# Designing a minibinder for a DUF2188 domain-containing protein

A tryptophan on a strand is the most distinctive residue of this site on the target, a DUF2188 domain-containing protein. The rest of the site mixes polar and hydrophobic side chains from strands, helices and loops.

Target sequence: MQTAKWDFQITQPEQDGDEWRIGYTLISPIAGVPSERIAIDERFHSAHGAIAEATRLAQIHVADLNGEAPTFERPSDSEVPFDKDQRF

Starting minibinder, 91 residues: SNEPLEMNVGSAGGIRRMILSLIENVREALRLGSTERLLQIAQFLYWHFDSEKEARSFYKEAKKELKKESKETRRLVEKIMKRVRRELRKR

Co-folded model of the target and the binder:
């Protein structure tokens, strides 16, 4: 049985001087729920780095939308002892 | 006005979703007659891959899906991948 899931697409990186900007689009699997463009507020020093980080963020986002645990190779916040979410 | 190129990379669907996304983007470029879009696709793939070896493996898998596609689409994907792999070898 197939289950409809959210997916994503990475937008073309855009150069602004020495910096790169990027975003991603969440692709809705549900009629009546629109796809959503997400701008990443961060600037990057390479197009490759922009694509890599956008991909990581998009994977986390779609995993959350699909009710799945994120599957990525970076350490989770719980693996970083002084972390972002444990401290605030 | 022109929509930016969007490519599915690193998805839960893995390499197959990226291959299908590539094919869809090439088909759209053909429909529009847009050489600029073809260059954008090549540039994105060049930025995406870490090495020529990765691009070669990707294209090997892509050929399986390309059997279902028109001759024109197969030729353009071949040209794109040859260009991308050539540029990656220069790194």
């Amino acid at each position: 049985m197939q289950t409809a899931k959210w997916d994503f697409q990475i937008t073309q990186p855009e150069q602004d001087g020495d910096e790169w900007r990027i975003g991603y689009t969440l692709i809705s699997p549900i009629a009546g729920v629109p796809s959503e463009r997400i701008a990443i507020d961060e600037r990057f020093h390479s197009a490759h780095g922009a694509i890599a980080e956008a991909t990581r963020l998009a994977q986390i986002h779609v995993a959350d939308l699909n009710g799945e645990a994120p599957t990525f190779e970076r350490p989770s916040d719980s693996e970083v002892p002084f972390d972002k979410d444990q401290r605030f | 006005s022109n929509e930016p190129l969007e490519m599915n990379v690193g998805s839960a669907g893995g390499i197959r979703r990226m291959i299908l996304s590539l094919i869809e983007n090439v088909r759209e470029a053909l429909r529009l007659g847009s050489t600029e879009r073809l260059l954008q696709i090549a540039q994105f793939l060049y930025w995406h891959f870490d090495s020529e070896k990765e691009a070669r493996s990707f294209y090997k898998e892509a050929k399986k899906e390309l059997k279902k596609e028109s001759k024109e689409t197969r030729r353009l994907v071949e040209k794109i991948m040859k260009r991308v792999r050539r540029e990656l070898r220069k790194r």

All structures are modelled, and every statement about binding is a prediction drawn from them, not a measurement. Each step makes substitutions in the parent, the best binder so far.

## E6→Y, Q40→N and H48→S

Binder loop residue E6 lies against target Q9 and T11, hydrogen-bonds to T25 and forms a salt bridge with R37, while the binder's Q40 and H48, in helix 2, only graze the target. What happens when all three change?

The predicted effect is strongly negative, and the binder cannot be placed reliably. Losing the salt bridge may contribute, though the substitutions cannot be separated.

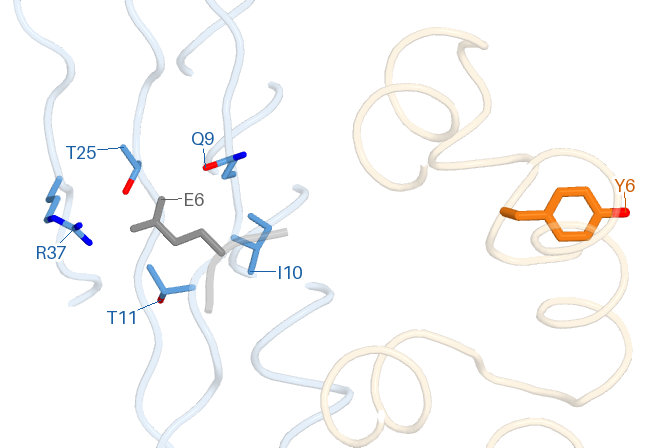
E6→Y laid onto the parent's pose, with the old side chain gray, the new one orange and target Q9, T11, T25 and R37 blue. Only one of the repeated predictions is pictured each time, with dashes for its possible hydrogen bonds; only those that persist from model to model count as bonds in the text.

## E6→K, S21→D and D50→Q

Binder E6 pairs with target R37, S21 in helix 1 skims target Q9, and loop residue D50 hydrogen-bonds to target H48. How does replacing them fare?

This combination has a negative predicted effect, with no dependable binding geometry. Lysine may repel R37, but either other substitution could also matter.

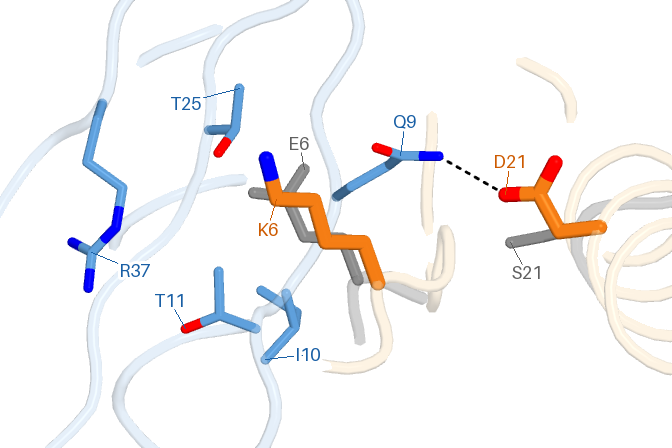
E6→K and S21→D, with target Q9, T11, T25 and R37.

## V9→Q

V9, in the binder's N-terminal loop, nestles against target I10 and T55. What does glutamine do here?

Its predicted effect is strongly negative. No trustworthy pose emerges, probably because a longer, polar side chain suits this hydrophobic contact poorly.

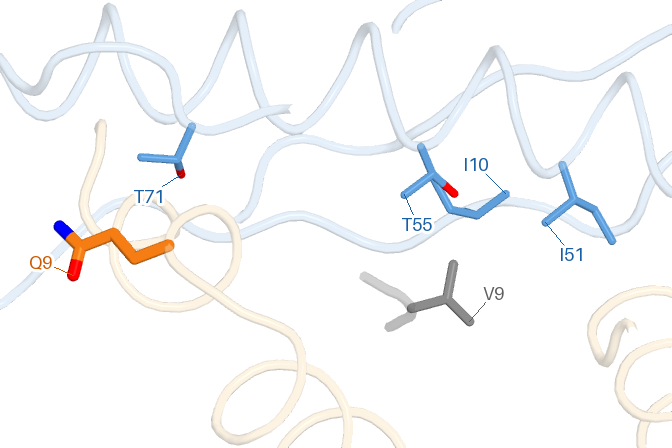
V9→Q laid onto the parent's pose, with target I10, I51 and T55.

## Q40→E

Binder Q40 only brushes target Q12. What follows from giving it a charge?

The predicted effect is about neutral, and the parent stays. Glutamate has a similar shape and makes the same marginal contact, which may be why little changes.

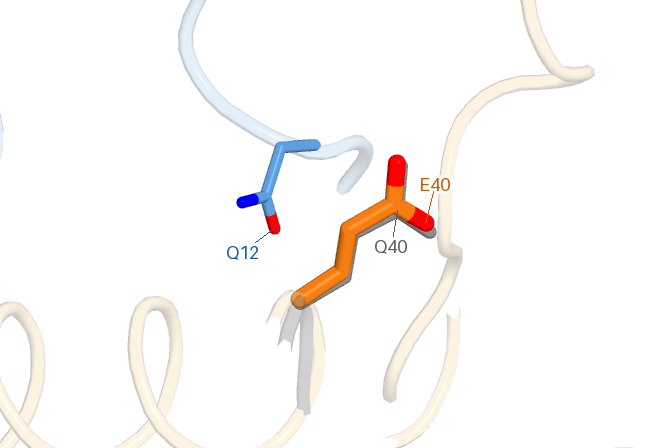
Q40→E beside target Q12.

## L32→K, Q40→E and H48→F

Binder L32, in helix 1, has no lasting target contact, Q40 grazes target Q12, and the binder's H48 grazes target H48 and I51. How do these substitutions fare together?

The predicted effect is positive, and all three carry forward. Binder F48 rests on target I51 and makes a backbone hydrogen bond to target H48, while K32 and E40 add no contacts. Binder P4 now meets target T11, and V9 reaches target F8. Hydrophobic packing by phenylalanine is a plausible cause, though this step does not isolate it.

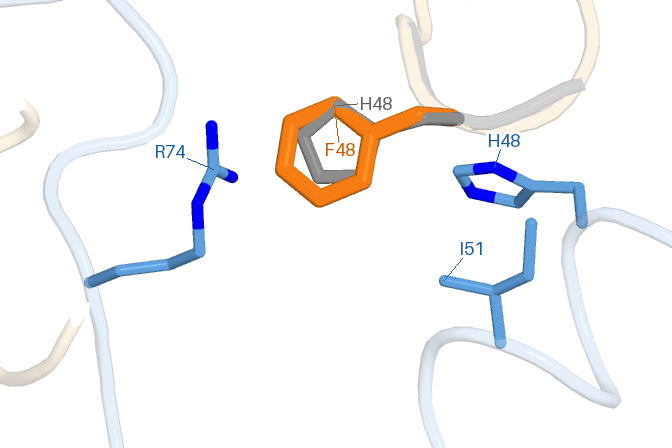
Binder H48→F, with target H48, I51 and R74.

## P4→I, E6→D and A12→L

In the binder's loop, P4 touches target T11, E6 engages target Q9 and T25, and A12 skims target Q59, T71 and E73. What comes of changing all three?

The predicted effect is strongly negative, leaving the pose uncertain. Lost proline rigidity, aspartate's shorter reach or leucine's bulk could each be responsible.

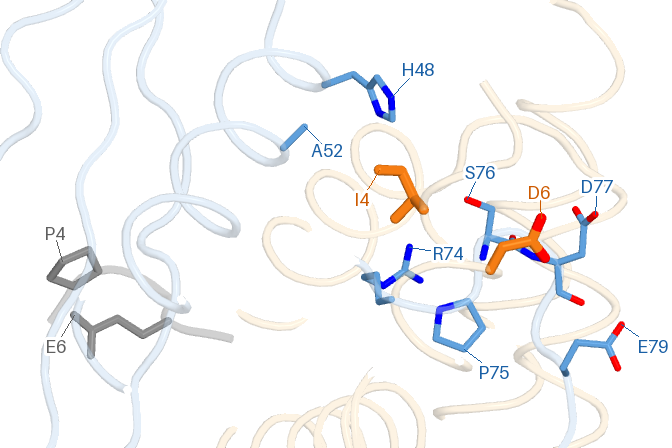
E6→D and P4→I laid onto the parent's pose, with target H48, A52, R74 and D77.

## F44→H

From binder helix 2, F44 presses on target I10, Q12, P13 and I51. How does a different aromatic ring compare?

Histidine has a strongly negative predicted effect, and no reliable complex appears. This largely nonpolar patch seems to prefer the bigger, more hydrophobic ring.

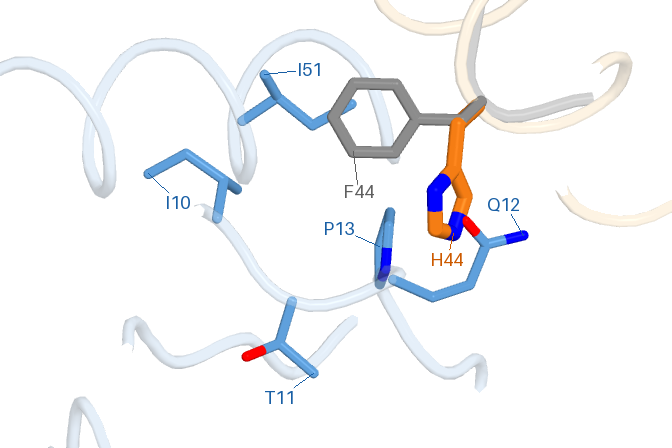
F44→H laid onto the parent's pose, with target I10, Q12, P13 and I51.

## E40→I

Binder E40 makes only glancing contact with target Q12. What does a hydrophobic replacement bring?

The predicted effect is strongly negative. I40 does lie against Q12, but the binder shifts, gaining some contacts while its P4 loses target T11 and its W47 loses target Q12. Since glutamine and glutamate behave alike, this position may prefer a flexible, polar side chain.

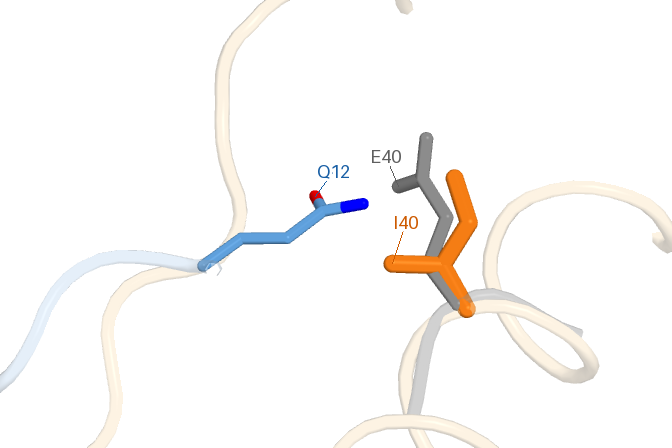
E40→I beside target Q12.

## M7→I, R16→K and T73→I

Binder loop residue M7 shares a backbone hydrogen bond with target I10, whereas R16 in helix 1 and T73 in helix 4 have no persistent target partners. What do the three substitutions do?

Together they have a strongly negative predicted effect. I7 keeps the backbone bond, but the binder moves, and its E6 replaces P4 against target T11. The contacts do not reveal which substitution is responsible.

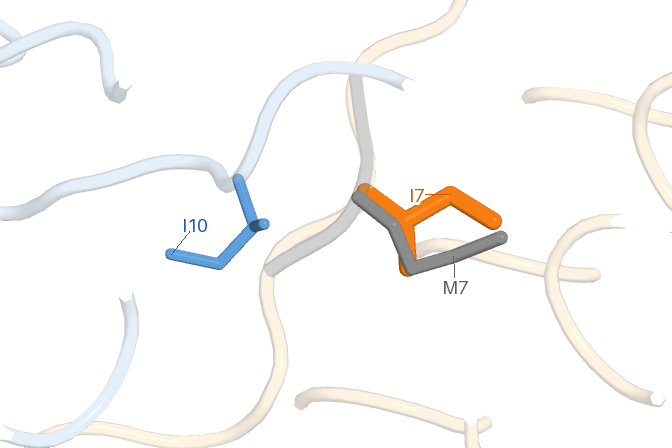
M7→I beside target I10.

## V9→G

Binder V9 now sits against target F8, I10 and T55. What if its side chain is removed?

The predicted effect is strongly negative, with no credible placement. Glycine offers no side-chain packing and may loosen the loop. Taken with the glutamine result, this suggests a need for a compact hydrophobic residue.

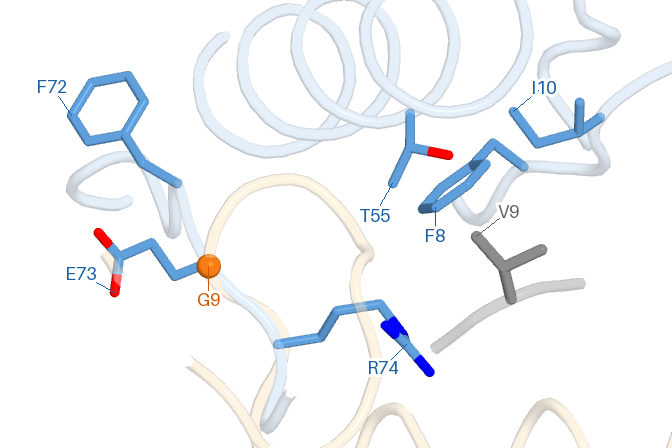
V9→G laid onto the parent's pose, with target F8, I10 and T55.

## R17→A, E40→K and Q43→I

R17, in binder helix 1, forms a salt bridge with target D7, while E40 and Q43 in helix 2 brush target Q12. How does this trio of substitutions fare?

Its predicted effect is strongly negative. The salt bridge disappears, K40 and I43 remain marginal, and the binder resettles with its S11 against target D7 and F8. The lost charge pair is a reasonable but unproven explanation.

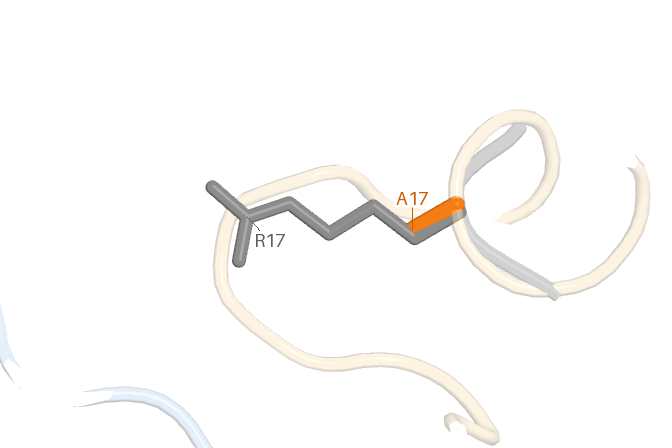
R17→A, with no target residue close enough to draw.

## E3→N

E3, near the start of the binder's loop, holds no stable contact with the target. What does asparagine change?

The predicted effect is strongly negative, and the pose becomes unreliable. Direct contacts do not explain this, although the charge might act at longer range.

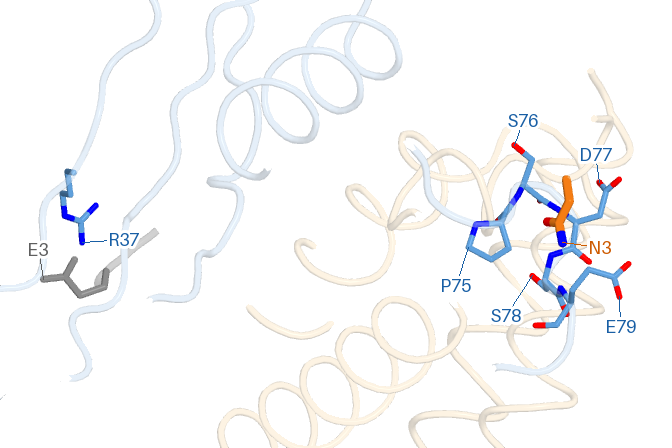
E3→N laid onto the parent's pose, with target R37, P75, D77 and E79.

## I15→P

I15 lies early in binder helix 1, without a consistent target partner. What does proline do there?

Proline has a positive predicted effect and joins the parent. It makes no lasting target contact either, but the pose changes. Proline is often tolerated in a helix's first turn and may help orient the preceding loop.

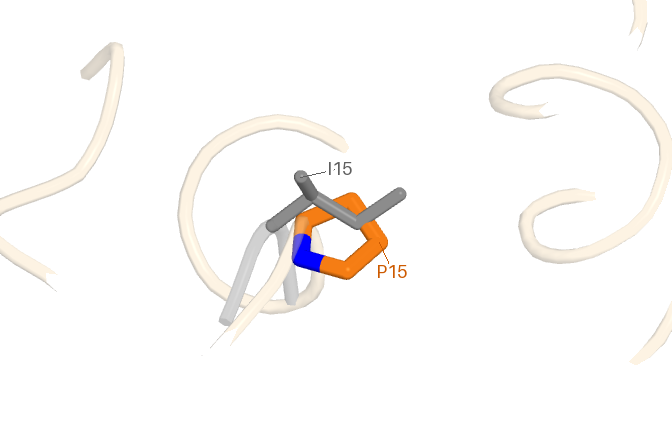
I15→P, with no target residue close enough to draw.

## M7→F

Binder M7 holds target I10 through its backbone. How does an aromatic side chain compare?

The predicted effect is roughly neutral, so methionine stays. The binder moves but keeps the bond, presumably because main-chain atoms supply it.

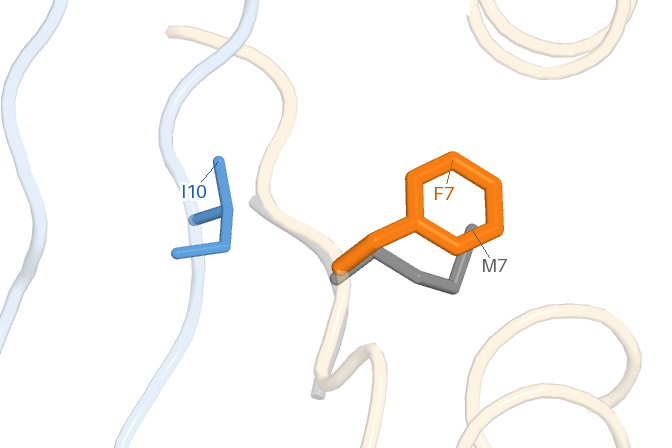
M7→F beside target I10.

## N8→F

Binder loop residue N8 hydrogen-bonds to target D7 and the backbone of target F8. What happens when a ring replaces its amide?

The predicted effect is close to neutral, and N8 is retained. The ring lies against target D7, F8, Q9 and I27, and binder L5 gains a backbone hydrogen bond to target Q12. These gains may offset the lost bonds.

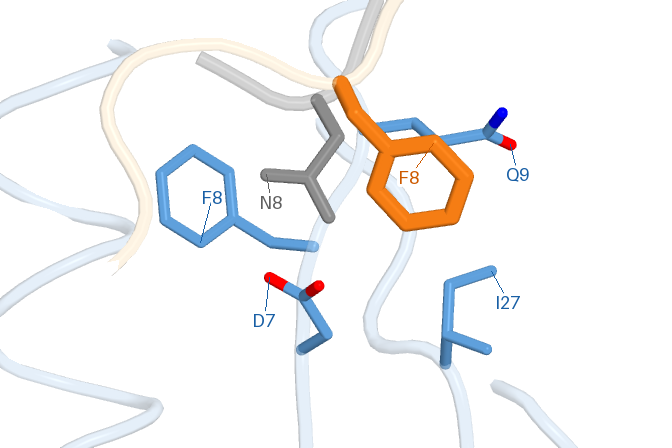
N8→F, with target D7, F8, Q9 and I27.

## E6→T, W47→F and R86→K

Binder E6 engages target Q9, T11, T25 and R37. W47, in helix 2, covers target Q12, P13, W20 and A47, with a backbone bond to target H48, while R86 in helix 4 has no steady partner on the target. What results from replacing all three?

The predicted effect is negative. T6 contacts target Q9 and T11 but misses T25 and R37, and F47 keeps all the tryptophan's partners except Q12. Binder E40 and Q43 gain hydrogen bonds to Q12, while G10 loses one to target Q59. The missing salt bridge or smaller ring may be the cost.

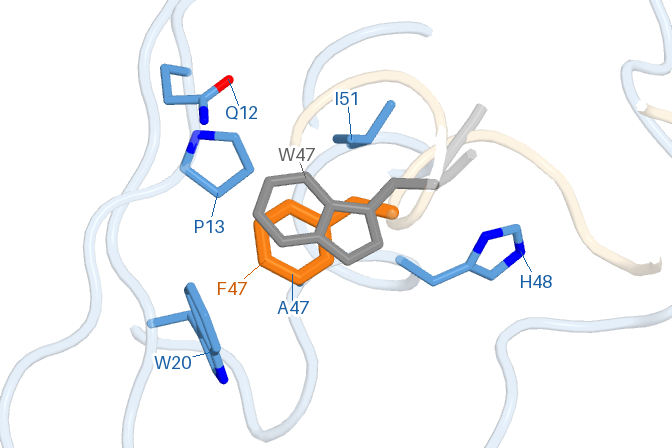
W47→F, with target Q12, P13, W20, A47 and H48.

## M7→I

Binder M7 still pairs with the backbone of target I10. What does isoleucine do on its own?

The predicted effect is positive, and I7 is kept. Its contact is unchanged, but a β-branched residue may favor the extended shape needed beside a target strand. The earlier setback with I7 may reflect its companion substitutions or the different parent.

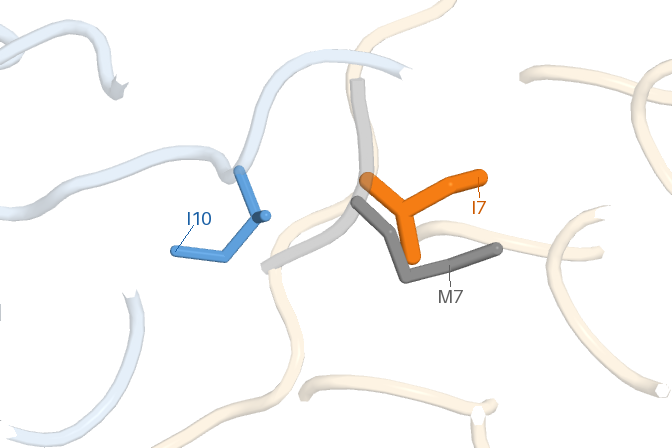
M7→I beside target I10.

## F48→H

In this parent, binder F48 makes just a backbone hydrogen bond to target H48. What happens when the original histidine returns?

The reversal has a negative predicted effect, so F48 stays. The backbone bond survives, leaving the contacts without an explanation. The isolated comparison nonetheless supports phenylalanine, perhaps because it better suits the hydrophobic surface around target I51.

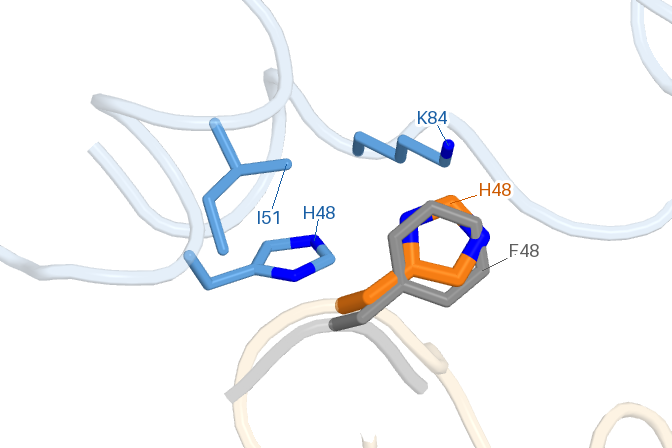
Binder F48→H, with target H48, I51 and K84.

## The final design: M7→I, I15→P, L32→K, Q40→E and H48→F

Best design overall: SNEPLEINVGSAGGPRRMILSLIENVREALRKGSTERLLEIAQFLYWFFDSEKEARSFYKEAKKELKKESKETRRLVEKIMKRVRRELRKR

Relative to the start, the combined predicted effect is strongly positive, and the interface is modelled with confidence. It also takes in the target's C-terminal end: binder A42, Q43, Y46, R83 and E87 gather around target F88, and binder D50 forms a salt bridge with target K84.

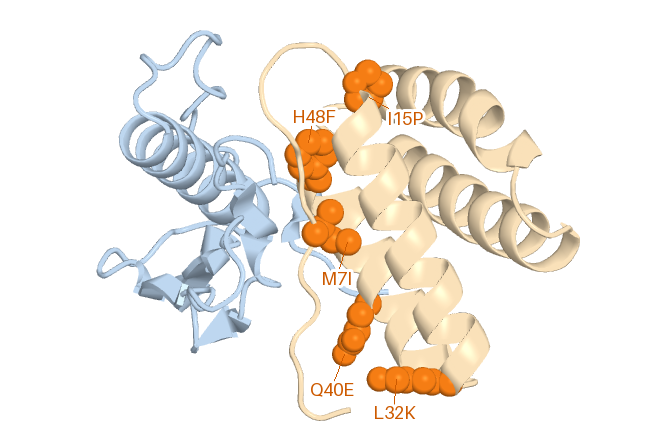
The final complex, with the target pale blue, the binder pale orange and side chains that differ from the start as orange spheres.

## What this target wants

The predictions favor a binder loop that pairs its backbone with target I10 and Q12, with isoleucine at position 7 and a compact hydrophobic valine at 9. Position 8 accepts asparagine or phenylalanine. In helix 2, they favor phenylalanine at 44 and 48, near target I51, and proline appears to help indirectly at 15 in helix 1.

They also lean toward keeping binder W47 against target W20, E6 paired with target R37, and R17 with target D7, though these change only in combinations. They argue against glutamine or glycine at binder position 9, histidine at 44 or 48, isoleucine in place of a polar residue at 40, and asparagine in place of E3.